The starting design was a 77-residue minibinder that laid its third and fourth helices against a serine hydrolase family protein from Mesorhizobium. All structures and binding outcomes here came from computation rather than experiment.

Target sequence: MTHFIILPGSGGSGPAHWQTRWESANPAMRRFQPSSWDLPDLTDWLAALEAAVIEAPEPPVLVAHSLSCLLVAHWQKISRRPVKAALLVGVPDPTAAVFPTYGMAFAKIPEGRLRFASLVVTSTNDPYGAPDYAEARAKQWGSGLAVIGPFGHINAESGLGDWPQGFALLDGLVSES

Starting binder sequence: MEGITPEEMERLFAKYPLVEELVRELATMGSDDPAFYAVMSEFLDRAYDLDMTAEEFFAAVKILRAFKEEYRRRARQ

A model of the two together, with the target as the first chain:
Amino acid sequence: MTHFIILPGSGGSGPAHWQTRWESANPAMRRFQPSSWDLPDLTDWLAALEAAVIEAPEPPVLVAHSLSCLLVAHWQKISRRPVKAALLVGVPDPTAAVFPTYGMAFAKIPEGRLRFASLVVTSTNDPYGAPDYAEARAKQWGSGLAVIGPFGHINAESGLGDWPQGFALLDGLVSES
Amino acid sequence: MEGITPEEMERLFAKYPLVEELVRELATMGSDDPAFYAVMSEFLDRAYDLDMTAEEFFAAVKILRAFKEEYRRRARQ
Repeated sequence: MTHFIILPGSGGSGPAHWQTRWESANPAMRRFQPSSWDLPDLTDWLAALEAAVIEAPEPPVLVAHSLSCLLVAHWQKISRRPVKAALLVGVPDPTAAVFPTYGMAFAKIPEGRLRFASLVVTSTNDPYGAPDYAEARAKQWGSGLAVIGPFGHINAESGLGDWPQGFALLDGLVSES
Repeated sequence: MEGITPEEMERLFAKYPLVEELVRELATMGSDDPAFYAVMSEFLDRAYDLDMTAEEFFAAVKILRAFKEEYRRRARQ
């Protein structure tokens, strides 16, 4: 059975977030456990992701949103643990005006391709990361790219509900990896 | 330090003296310190350049947490 690690961004993805809805509906999906959602600490979040991957019974699929997309890039440079695939939703641009100061520890993204299959998902109007930024990031990481409609930061405020289109993207990624 | 003995810490820092320097520096910083980003970035770059295993890297992270707690405790005195 495929195992999924949910990686929320800052704030931890509240009850209306598609990540939370997916986790509630799917017993194979569980979020990692950093010490704080509101004060992200890169070394804490790296350790929390490593622990979640170690606990997985087989190479997991990573389901990341926002700041955690940058976490995945940092983590995969340090850890050699196998990952089946990564869905990378709403990758933030550290040069965007809205990028928070507490996120700056994540901002120097390691160079190079990710070691596993991946798909970057972006909206047309994400204030944290424009489509051309998302495209450039996908090329650098060797990821596929999916551009969805005008859904902002692809979060609880985006009106996605259970986000069946996003789940289909995840299913396609998992089937090809 | 949970899961790290003093002997393990001494061995790690003897193997990677630059990592010891960066861990001790980071331990005195909050994430709002202007220099925090640069020192954190250097810590990560050194870990990769020194070809640290994941086990060694996460041992250094545990030591960093312990030093941050000790620094914070001393600052309250």

From helix 3, binder Y37 rested against target M104 and A105, M40 against target T43, and Y48 against target K77. From helix 4, binder F57 and F58 covered target L46 and I78, while V61 met target T43. Binder D45, D51, R65 and K68 formed salt bridges with target K108, R80, D44 and D41, respectively. Each round was compared with the parent, the best design up to that point.

The first round tried A54V+F57Y, which ranked far below the parent for predicted binding. Binder A54 had grazed target E50, I78 and S79, and F57 had lain against target L46 and I78. The variant could not be placed reliably, perhaps because valine crowded the edge or tyrosine's hydroxyl disliked the greasy patch.

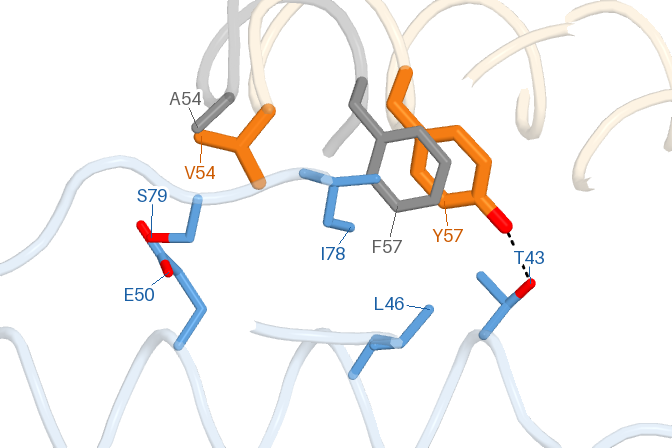
A54V+F57Y near target L46, E50 and I78, with old side chains gray, new ones orange and target residues blue. Each close-up shows one of several predicted models, with close polar atoms joined by dashes; the text goes by what most predictions agree on, which may be fewer bonds.

With Y48F+D51F in round two, the modelled complex seemed far more loosely bound, and its pose was uncertain. Binder Y48 had leaned on target K77, and D51, in a loop, had paired with target R80. Phenylalanine cannot form that salt bridge, a plausible but unisolated cost.

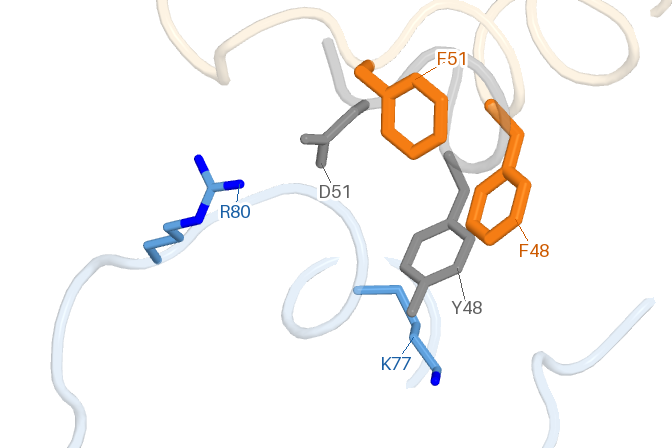
Y48F+D51F near target K77 and R80.

For G3P+L44M in round three, predicted binding strength grew greatly, and this became the parent. Binder position 3 made no lasting target contact either way. In helix 3, L44 had only brushed target L42, L46 and H74, whereas M44 settled against target L42, L46 and I78. Binder M40 also gained target L42 and A105, and binder F43 gained target T43. Flexible, unbranched methionine probably fitted this hydrophobic patch better, though proline may have contributed.

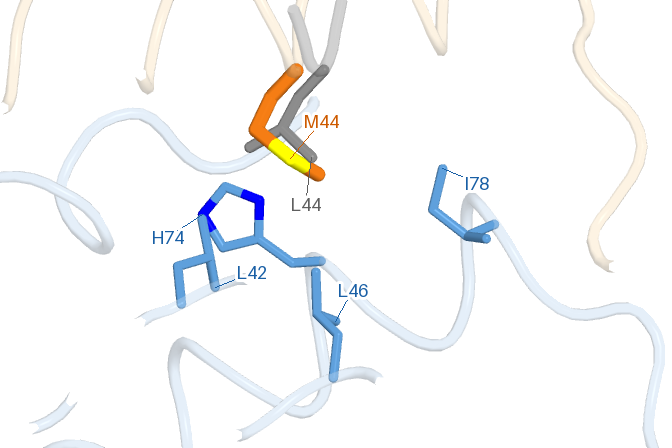
L44M among target L42, L46, H74 and I78.

From what the model said, S41D+F57D in round four likely diminished binding severely, leaving no dependable pose. Binder S41 had only skimmed target K108, but F57 had covered target L46 and I78, where a charged aspartate would be costly to bury.

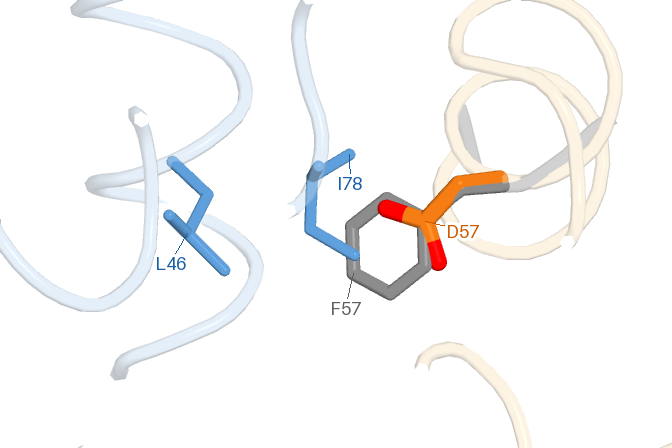
F57D overlaid on the parent's pose near target L46 and I78.

In round five, S41D+M52L ranked about level with the parent for predicted binding and was not kept. Binder D41 lay against target K108, while loop position 52 stayed clear of the target. Binder Y37 gained a hydrogen bond to the target T101 backbone, but M40 and L64 lost packing. Since S41D was tolerated here, F57D was the likelier problem in round four.

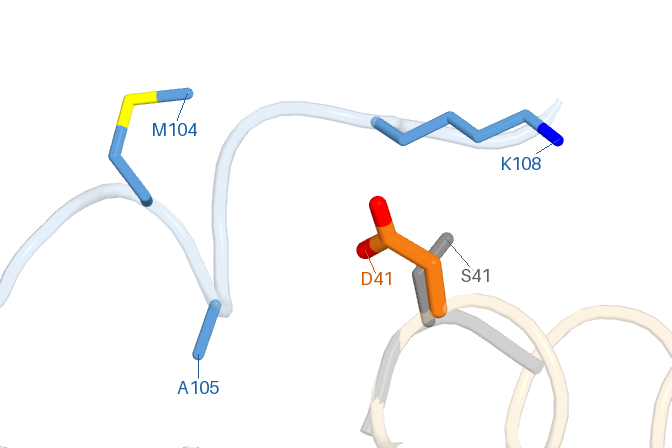
S41D beside target M104, A105 and K108.

With Y48F+L64I in round six, the modelled complex seemed more loosely bound. In the parent, binder Y48 hydrogen-bonded to target H74 and nestled against K77, I78 and P110. F48, lacking the hydroxyl, held none of these contacts. In helix 4, I64 only grazed target T43, which leucine had pressed against. Either loss could have mattered.

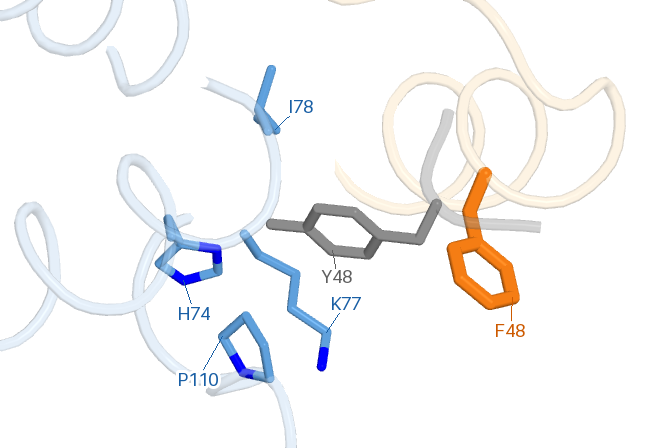
Y48F near target H74, K77, I78 and P110.

For M9R+R65Q in round seven, predicted binding strength grew, and the variant became the parent. Binder position 9, in helix 1, stayed off the target. In helix 4, R65 gave up its salt bridge with target D44, and Q65 only brushed target D44 and A47. The contacts did not explain the gain, although exposed salt bridges often contribute little because water competes for both charges.

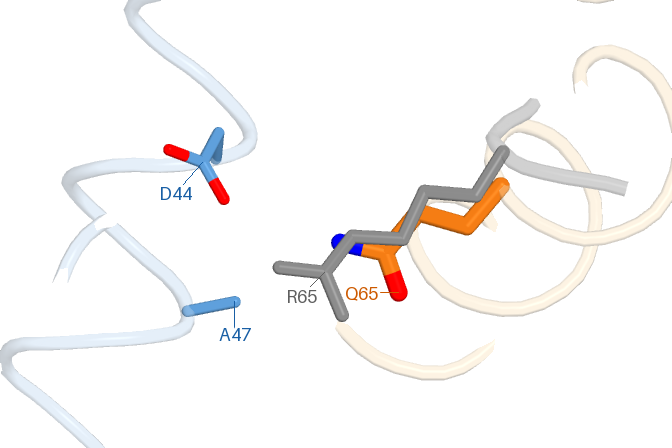
R65Q near target D44 and A47.

According to the model, V61A+Q65R in round eight likely weakened binding greatly. Binder R65 regained target D44 and hydrogen-bonded to target S35. A61 still touched target T43, but with a smaller side chain, and binder Y37 and Y48 lost target T101 and P110, respectively. The restored salt bridge apparently could not offset the thinner packing.

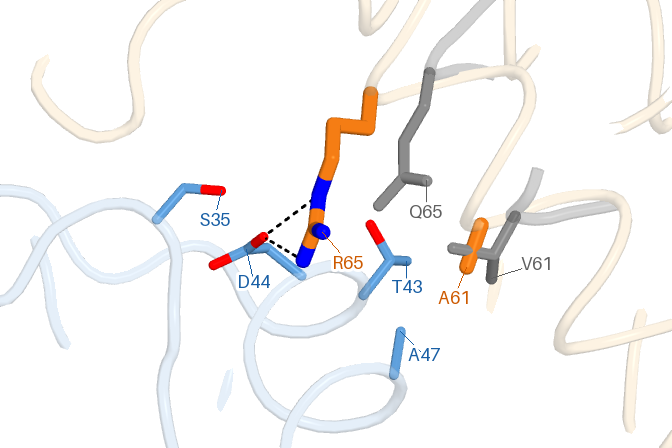
V61A+Q65R near target S35, T43, D44 and A47.

Benchmarked against the parent, M40L+V61N in round nine ranked far lower for predicted binding. Binder M40 had spanned target L42, T43 and A105, but leucine reached only A105. Binder N61 kept valine's contact with target T43 and added hydrogen bonds to its side chain and backbone. These may merely have replaced bonds to water while hydrophobic contact was lost.

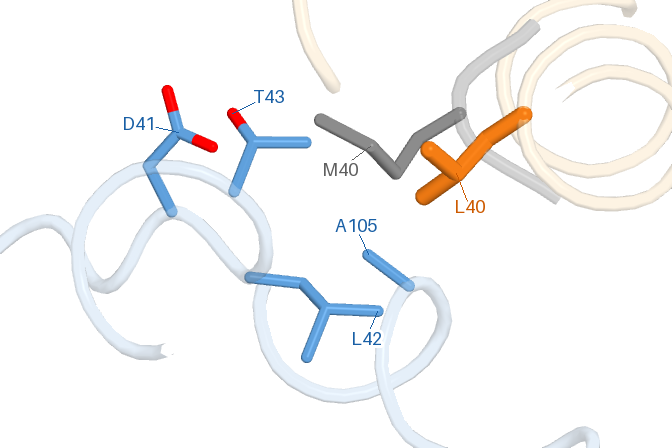
M40L near target L42, T43 and A105.

With Y37I+A54R in round ten, the modelled complex seemed far looser, and the binder adopted a different pose. Binder I37 left tyrosine's site at target T101, M104 and A105, and only skimmed L42, T43 and L46. Binder R54 lay against target A51 and formed a salt bridge with target E55, away from alanine's place near I78 and S79. These contacts reflected relocation of the whole binder.

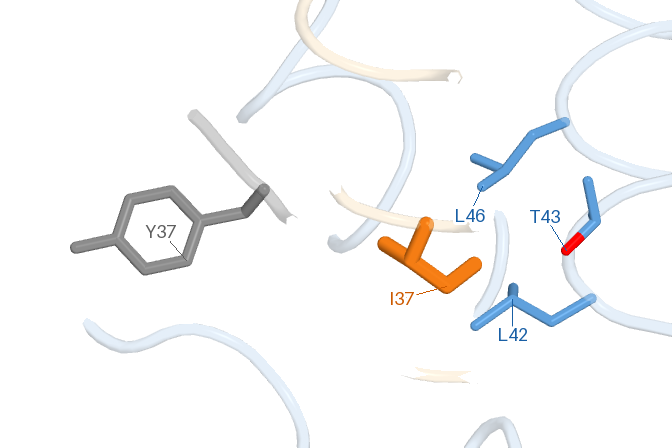
Y37I near target L42, T43 and L46, with the two binders superimposed.

For M40L+F57I in round eleven, predicted binding strength shrank sharply, and no trustworthy pose emerged. Binder M40 had reached target L42, T43 and A105, and F57 had covered target L46 and I78. Both replacements remained hydrophobic, suggesting that reach and shape mattered too.

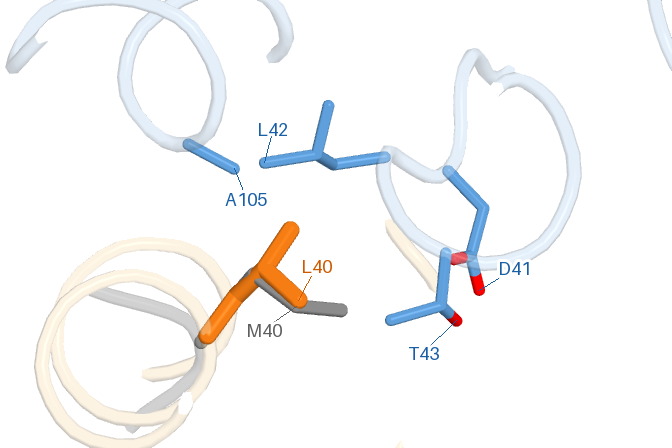
M40L overlaid on the parent's pose near target L42, T43 and A105.

From what the model said, P3G+M44L in round twelve likely diminished binding greatly. Binder position 3 again stayed off the target, while L44 only grazed target L42 and L46, where methionine had sat snugly. Binder Y37 also lost target T101. Undoing round three thus confirmed the pair's predicted value without separating its members.

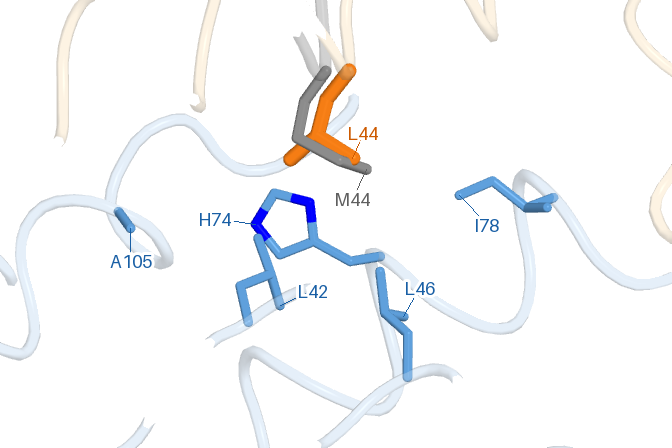
M44L among target L42, L46, H74 and I78.

In round thirteen, Y48I+F57L ranked far below the parent for predicted binding, and the pose changed. Binder I48 met target R80 and R81 instead of H74, K77, I78 and P110. Binder L57 met target A47, E50 and A51 instead of L46 and I78. Losing two broad aromatic rings probably removed surfaces that held the helices in register.

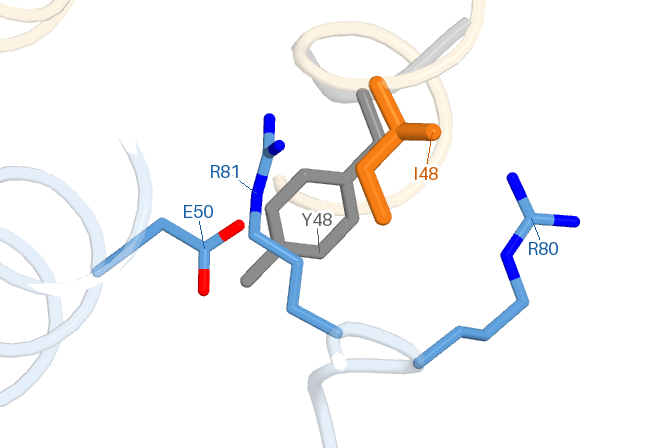
Y48I near target E50, R80 and R81, with the two binders superimposed.

With Y37N+Y48F in round fourteen, the modelled complex seemed about as tightly bound, so the parent stayed. Binder N37 kept tyrosine's contact with target M104 and hydrogen-bonded to the backbone of target T101 and A105. Binder F48 again lost target H74 and its neighbours, while binder F36 gained target D41. Either the gains offset that loss, or Y48 mattered less than round six had suggested.

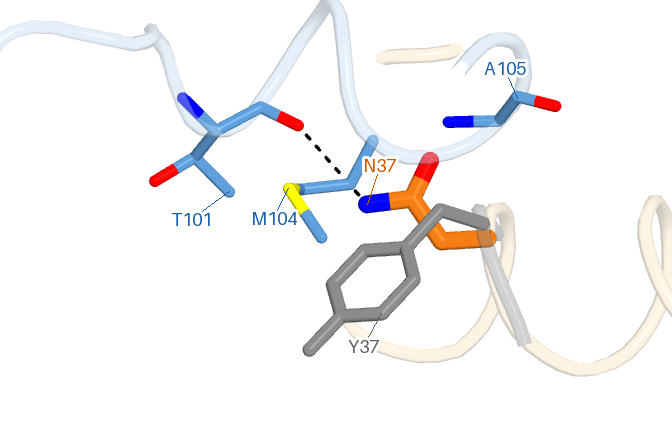
Y37N beside target T101, M104 and A105.

For M44I+A54I in round fifteen, predicted binding strength fell steeply, and the binder had no reliable placement. Binder M44 had fitted against target L42 and L46, and A54 had brushed target I78 and S79. Isoleucine branches next to the backbone and may have been too bulky at either site.

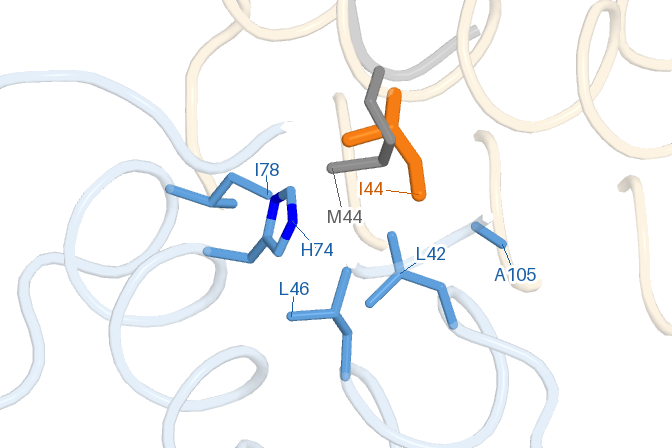
M44I overlaid on the parent's pose near target L42, L46 and I78.

According to the model, F36L+K68E in round sixteen likely weakened binding, and the pose shifted. Binder L36 lost phenylalanine's contact with target A105, and E68 lost lysine's salt bridge with target D41, which glutamate would be expected to repel. Binder Y37 also came away from target T101, M104 and A105, although Y48 gained packing against target H74.

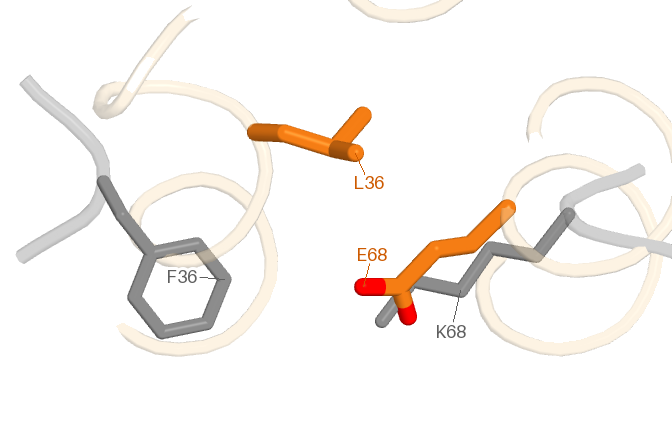
F36L+K68E with the two binders superimposed and no target residue close enough to draw.

In round seventeen, S31L+Y37D ranked about equal to the parent for predicted binding and was not kept. In a binder loop, S31 had skimmed target L39 and P40, whereas leucine lay against target L39 and D41. Binder D37 traded tyrosine's broad packing for contact with target M104 and a hydrogen bond to the target A105 backbone. As with asparagine, a small polar group seemed workable here, though its partner replacement may have compensated.

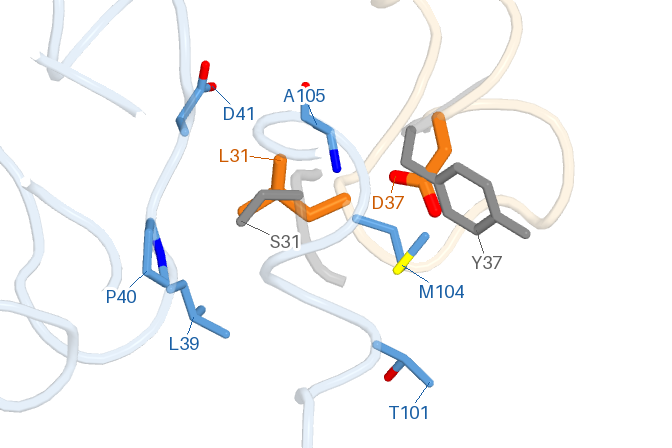
S31L+Y37D near target L39, D41, M104 and A105.

The best design was therefore the round-seven parent, carrying G3P+M9R+L44M+R65Q. It had a confidently modelled interface and was predicted to bind far better than the start.

Final binder sequence: MEPITPEERERLFAKYPLVEELVRELATMGSDDPAFYAVMSEFMDRAYDLDMTAEEFFAAVKILQAFKEEYRRRARQ

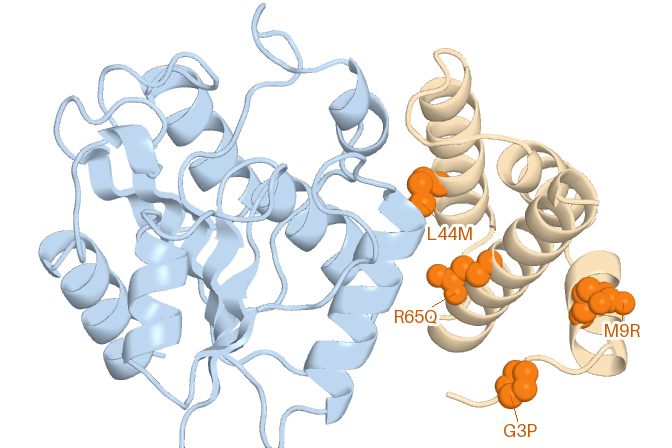
The final complex, with the target pale blue, the binder pale orange and side chains that differ from the start as orange spheres.

Because replacements came in pairs, individual preferences remained inferences. The predictions favored close hydrophobic cover of target L42, T43, L46 and I78, supplied by flexible methionines at binder 40 and 44, phenylalanines at 43, 57 and 58, valine at 61 and leucine at 64. Around this core they favored binder F36 against target A105, with D45 and K68 opposite target K108 and D41. Binder 37 accepted tyrosine or a small polar residue able to reach the target backbone, tyrosine was the safer choice at 48, and 65 did not need its salt bridge. The combinations to avoid put branched residues at binder 40 or 44, enlarged A54, replaced F57, made V61 smaller or polar, or reversed the charge at 68.